Reshaping a nanobody against an HMA domain

How does a binder cover greasy side chains without leaving nearby polar groups short of hydrogen bonds? That is the problem on this HMA domain-containing protein from Rhodobacterales, where the site consists largely of β-strands bearing both kinds of residue. The structures and outcomes here are all computed by a structure prediction model, and none is measured.

The target: MKTLMIFSVPKMTCGHCISAIEKGIKAKGPSAVIATDLDLYLVTVQSTLEQAAVRQTIVDAGYDASVA

The starting nanobody: QVQLQESGGGLVQAGGSLRLSCAASGHTSSILAMGWFRQAPGKEREFVGAIVESNGLTSYADSVKDRFTISRDNAKNTVYLEMNNLKPEDTAVYYCAANDYPTSNVEVEEEYNYWGQGTQVTVSS

Predicted starting complex, target first:
Amino acid sequence: MKTLMIFSVPKMTCGHCISAIEKGIKAKGPSAVIATDLDLYLVTVQSTLEQAAVRQTIVDAGYDASVA
Amino acid sequence: QVQLQESGGGLVQAGGSLRLSCAASGHTSSILAMGWFRQAPGKEREFVGAIVESNGLTSYADSVKDRFTISRDNAKNTVYLEMNNLKPEDTAVYYCAANDYPTSNVEVEEEYNYWGQGTQVTVSS
Repeated sequence: MKTLMIFSVPKMTCGHCISAIEKGIKAKGPSAVIATDLDLYLVTVQSTLEQAAVRQTIVDAGYDASVA
Repeated sequence: QVQLQESGGGLVQAGGSLRLSCAASGHTSSILAMGWFRQAPGKEREFVGAIVESNGLTSYADSVKDRFTISRDNAKNTVYLEMNNLKPEDTAVYYCAANDYPTSNVEVEEEYNYWGQGTQVTVSS
């Protein structure tokens, strides 16, 4: 069952950042749908992965990420 | 502050279609997600579907998947719920909701901090 999550990623400033985050998430959840917004510093993830796993993946890519 | 107003509810025959609207006003640029919830008499309020404003990604409850569609008109700050192939069990008060902060799950009603008044949808057999 997929959930739709929205993360704040304040230091995500470039296209390389997006690629690293997307690659990391897809490696753990190949069916994930990821959308990024560089103006608002948001990463939206729709996946069967748990929120904590998605957040940790973004952190492992080098970018702090938070919800609420 | 964000204010939400639902419209479009009414009486419809089973198998029919109806489109609900949710107009947002106030600090609408702060909205990250808009959701639809419904509450049937004697039941807890349940998730119907949601849309993320920045990218248009949607999520739906399994019970309405393939029958309901959420869309938006960014110029009017309005989201729509198109309901097709309606069934008597879809009878409920439908609520529009919005949040303005990151969330771990758009299906959880506690994650929404702005709510409309609700609009009644009645599906007759």

Residues are numbered sequentially along each chain, without an antibody scheme. The nanobody's CDR2 loop lies across the target's Leu4, Ile6, Val33 and Thr44, while CDR3 forms backbone hydrogen bonds with the target's Leu4, Ile6 and Ala68. Every substitution is made in the nanobody, and each trial is compared with the parent, the best design so far.

1. What does isoleucine in place of Ala33 do? It ranks worse. This CDR1 alanine only grazes the target's Ile6, and with isoleucine the model finds no convincing binding arrangement. The longer side chain may not fit here.

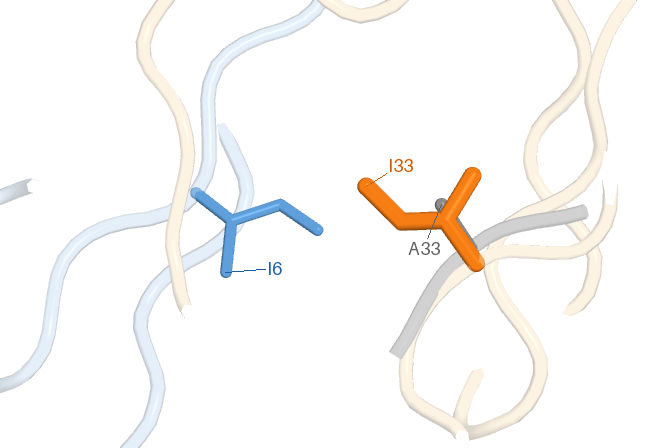
Isoleucine in place of Ala33 near the target's Ile6, with the old side chain gray, the new one orange and target residues blue. The close-ups each come from a single predicted structure, whose polar contacts are dashed; the discussion ignores those that don't recur across predictions.

2. How does isoleucine in place of Leu57 fare? It ranks better, and this design becomes the parent. Both isomers rest against the target's Leu4, Val33 and Thr44 from CDR2, so no new partner explains the gain. Branching nearer the backbone may suit this largely hydrophobic patch.

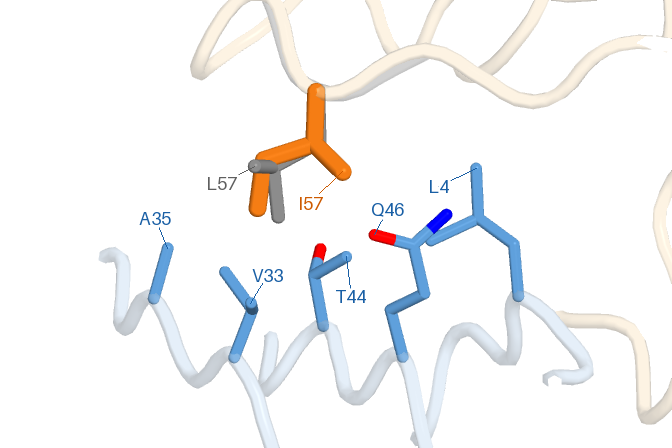
Isoleucine in place of Leu57, with the target's Leu4, Val33 and Thr44.

3. What about leucine back in place of Ile57, valine in place of Tyr101 and glutamine in place of Pro102? The trio ranks far worse. In the parent's CDR3, Tyr101 meets the target's Ala68, while Pro102 nestles against the target's Phe7, Ser8 and Val67 and shares a backbone hydrogen bond with Ala68. The variant cannot be placed reliably, and the blame cannot be divided.

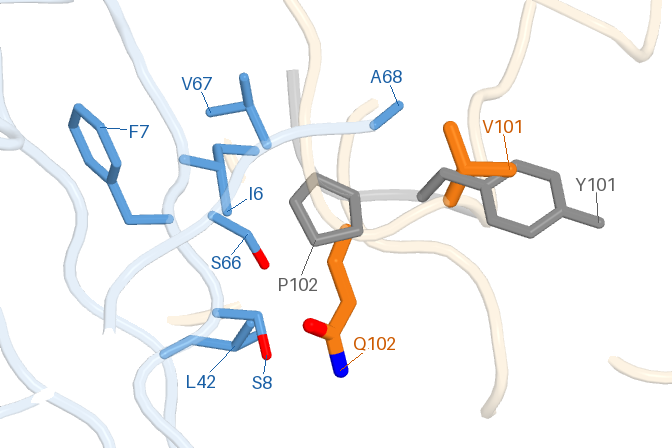
Glutamine at 102 and valine at 101, overlaid on the parent's pose near the target's Phe7, Ser8 and Ala68.

4. How do aspartate in place of Ser59 and threonine in place of Ser104 perform? They are predicted to destabilize the complex severely. Ser59 in CDR2 touches the target's Leu4, Ser104 in CDR3 touches its Gln51 and Val67, and the variant's position is uncertain. A charge beside leucine or an extra methyl in close quarters could each be costly.

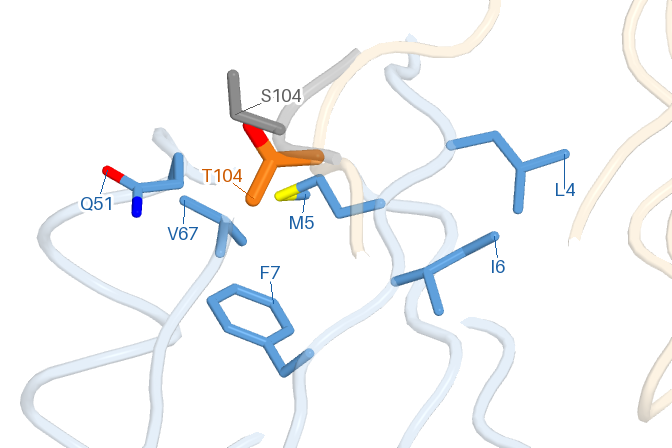
Threonine in place of Ser104, overlaid on the parent's pose near the target's Gln51 and Val67.

5. What follows from glutamate in place of Pro102, asparagine in place of Thr103 and tyrosine in place of Asn105? This design ranks much worse. Besides replacing the proline, it alters Thr103, which lies against the target's Ile6 and bonds to its backbone, and Asn105, which meets the target's Thr3. No dependable complex emerges to show which change matters.

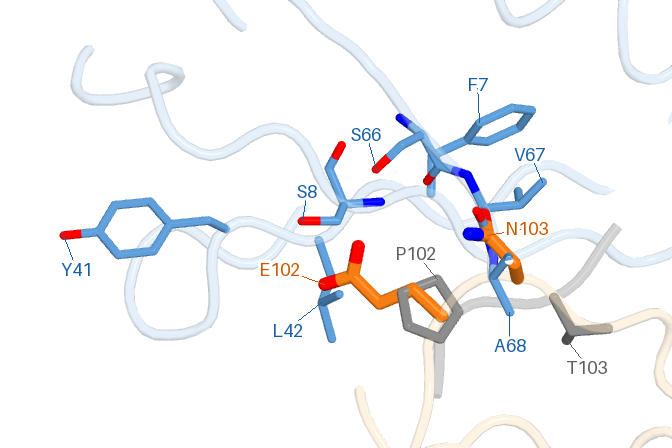
Glutamate at 102 and asparagine at 103, overlaid on the parent's pose near the target's Phe7, Ser8 and Val67.

6. And lysine in place of Pro102, alone? It ranks far worse, with no trustworthy docking. Proline's ring restricts the backbone and offers a compact nonpolar surface to the target's Phe7 and Val67. A flexible, charged lysine probably does neither job well.

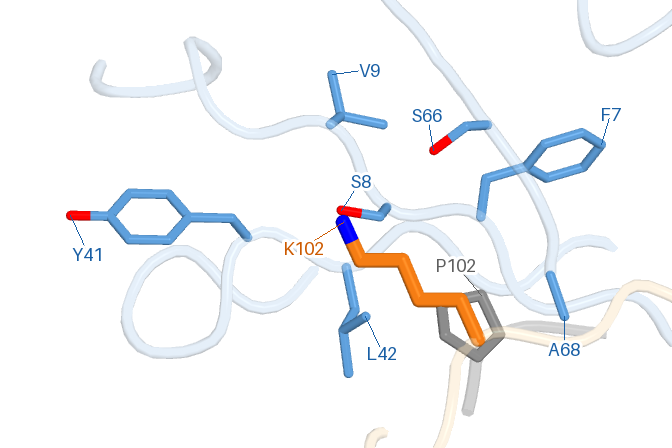
Lysine in place of Pro102, overlaid on the parent's pose near the target's Phe7, Ser8 and Ala68.

7. What happens with isoleucine in place of Ser54? Strong destabilization of the complex is predicted. This CDR2 serine just reaches the target's Asp37, and the variant has no well-defined placement. Isoleucine may crowd the carboxylate while offering it no hydrogen bond.

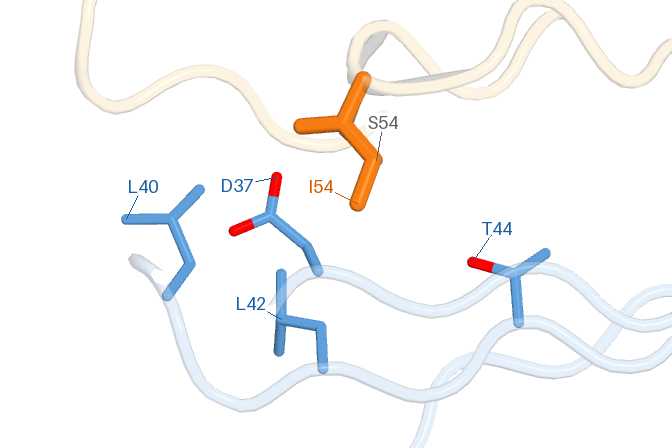
Isoleucine in place of Ser54, with the target's Asp37 and Leu40.

8. How does CDR3 respond to aspartate in place of Pro102, arginine in place of Asn105 and threonine in place of Val106? The result ranks far worse, and the model cannot settle on a complex. Val106 had leaned on the target's Leu4 and bonded to its backbone, and threonine makes that spot more polar. Still, losing the proline might suffice, as trial 6 suggests.

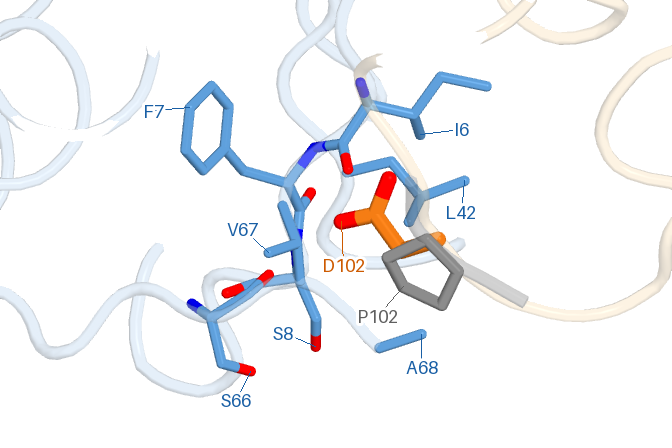
Aspartate in place of Pro102, overlaid on the parent's pose near the target's Phe7, Ser8 and Val67.

9. What comes of arginine in place of Tyr101 and glycine in place of Ser104? The pair ranks better and is carried forward. Arginine keeps tyrosine's contact with the target's Ala68. Glycine trades serine's packing for light touches on the target's Thr3, Leu4, Met5, Gln51 and Val67. Losing a side chain may let the loop settle, though either substitution could be responsible.

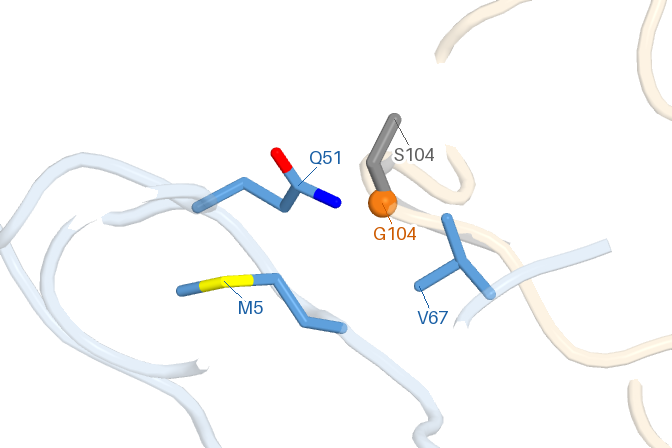
Glycine in place of Ser104, with the target's Met5, Gln51 and Val67.

10. What about phenylalanine in place of Ala33 with methionine in place of Gly104? Together they rank much worse. Two tiny residues that merely skim the target become bulky, and no credible binding arrangement remains. Crowding is plausible at either site.

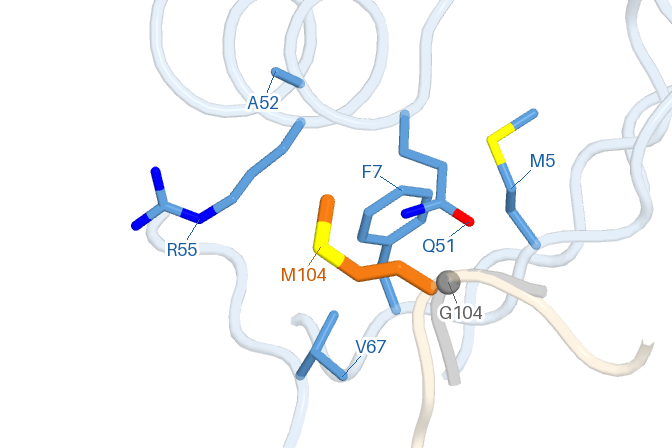
Methionine in place of Gly104, with the target's Met5, Gln51 and Val67.

11. How do arginine in place of Ser54 and tyrosine in place of Ile57 compare? They are predicted to destabilize the complex greatly. Arginine could in principle pair with the target's Asp37, but the model gives no reliable structure. Its length, or a broad ring where isoleucine meets the target's Leu4 and Val33, may be the obstacle.

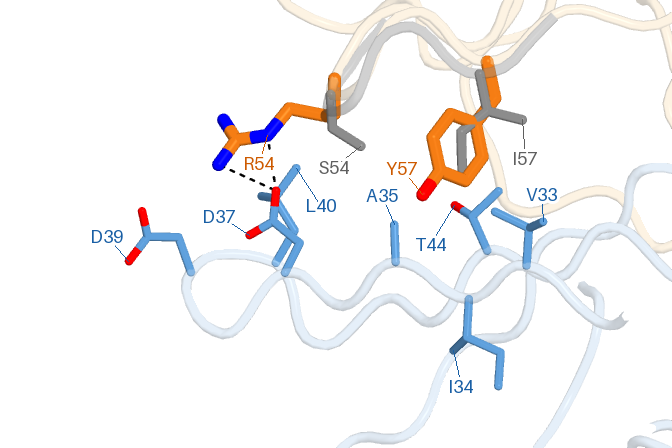
Tyrosine at 57 and arginine at 54, with the target's Val33, Asp37 and Thr44.

12. What do arginine in place of Met34 and asparagine in place of Ser54 bring? The design ranks better and becomes the parent. Where serine only brushed the target's Asp37, asparagine hydrogen-bonds to it and packs against the target's Leu40. Position 34 in CDR1 has no lasting target contact either way, so the short amide is the likelier contributor, although it is not tested alone.

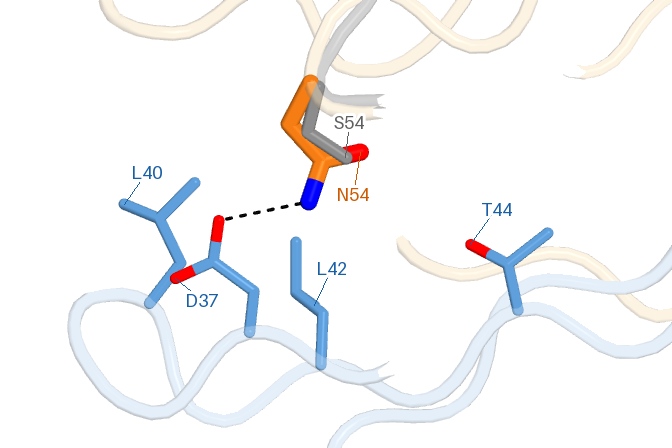
Asparagine in place of Ser54, with the target's Asp37 and Leu40.

13. What is the effect of asparagine in place of Gly104? It ranks far worse. Asparagine presses against the target's Gln51 and Val67, which glycine only skimmed, so firmer contact is no guarantee of improvement. The loop probably needs the space or backbone freedom that glycine allows.

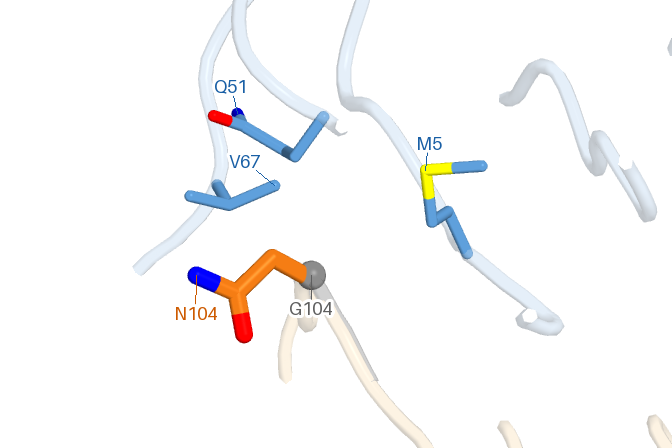
Asparagine in place of Gly104, with the target's Met5, Gln51 and Val67.

14. Does aspartate in place of Asn113 matter? The ranking is essentially unchanged, and the parent stays. Neither residue keeps contact with the target from this part of CDR3, so the new charge presumably has little to act on.

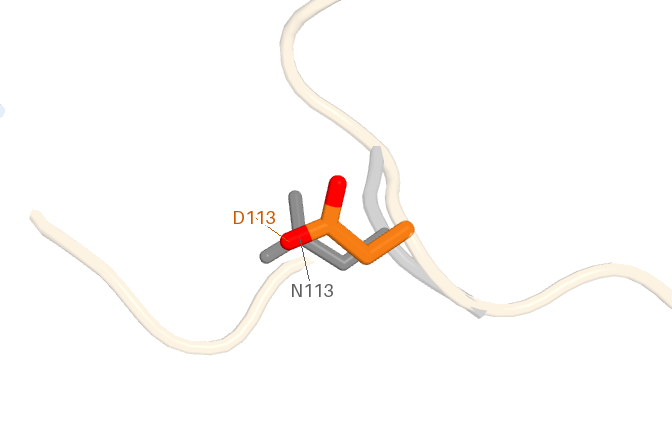
Aspartate in place of Asn113, with no target residue close enough to draw.

15. How do valine in place of Thr103 and serine in place of Asn105 fare? They rank much worse. Valine retains threonine's packing and backbone bond with the target's Ile6, whereas serine only grazes the target's Thr3 and Leu4, where asparagine had rested on Thr3. That looser contact or the missing threonine hydroxyl may matter, but the contacts hardly explain so large a drop.

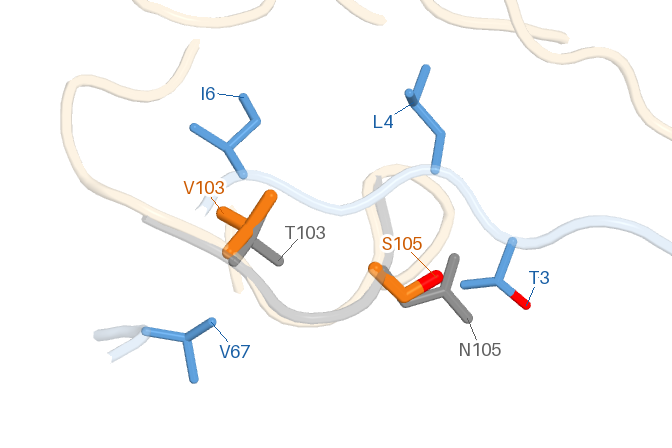
Valine at 103 and serine at 105, with the target's Thr3, Leu4 and Ile6.

16. What about valine in place of Ala33, tryptophan in place of Glu53 and leucine in place of Asn99? The combination is predicted to stabilize the complex, and it is kept. Valine grazes the target's Ile6 as alanine did, and positions 53 in CDR2 and 99 in CDR3 have no persistent target contact before or after. The nanobody's Val52 even stops packing on the target's Thr44, and its Thr103 on the target's Ile6. These contacts leave the gain unexplained.

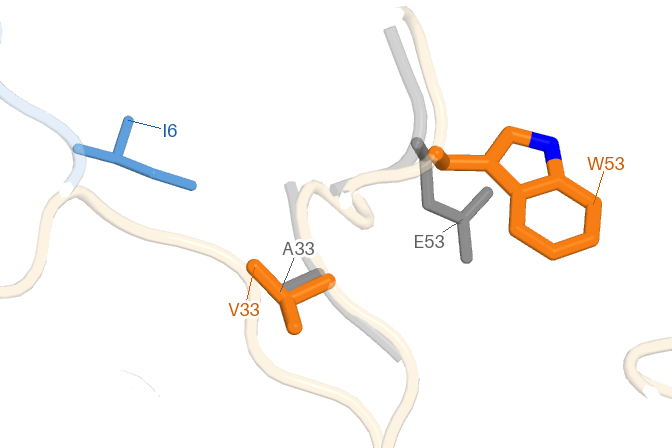
Valine at 33 and tryptophan at 53, with the target's Ile6.

The best design is that of trial 16, which carries Val33, Arg34, Trp53, Asn54, Ile57, Leu99, Arg101 and Gly104. It ranks far better than the start, and its predicted interface is confident.

Its sequence: QVQLQESGGGLVQAGGSLRLSCAASGHTSSILVRGWFRQAPGKEREFVGAIVWNNGITSYADSVKDRFTISRDNAKNTVYLEMNNLKPEDTAVYYCAALDRPTGNVEVEEEYNYWGQGTQVTVSS

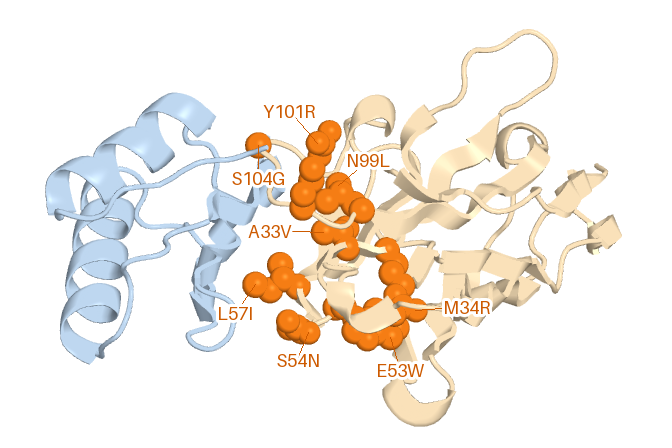
The final complex, with the target pale blue, the nanobody pale orange and side chains that differ from the start as orange spheres.

What does this target want? The predictions favor a CDR3 that makes backbone hydrogen bonds from Pro102, Thr103 and Val106 to the target's Ala68, Ile6 and Leu4, respectively. They support keeping those residues and Asn105, with glycine at 104 and arginine acceptable at 101. In CDR2, they favor compact hydrophobic side chains, Val52 and Ile57, over the target's Leu4. Around these, the nanobody's Asn54, Asn55 and Thr58 supply hydrogen bonds to the target's Asp37, Thr44 and Gln46, although 55 and 58 are never varied. The modelled results argue against replacing Pro102, adding bulk at 104, going beyond valine's size at the nanobody's position 33, or presenting a greasy side chain to the target's Asp37.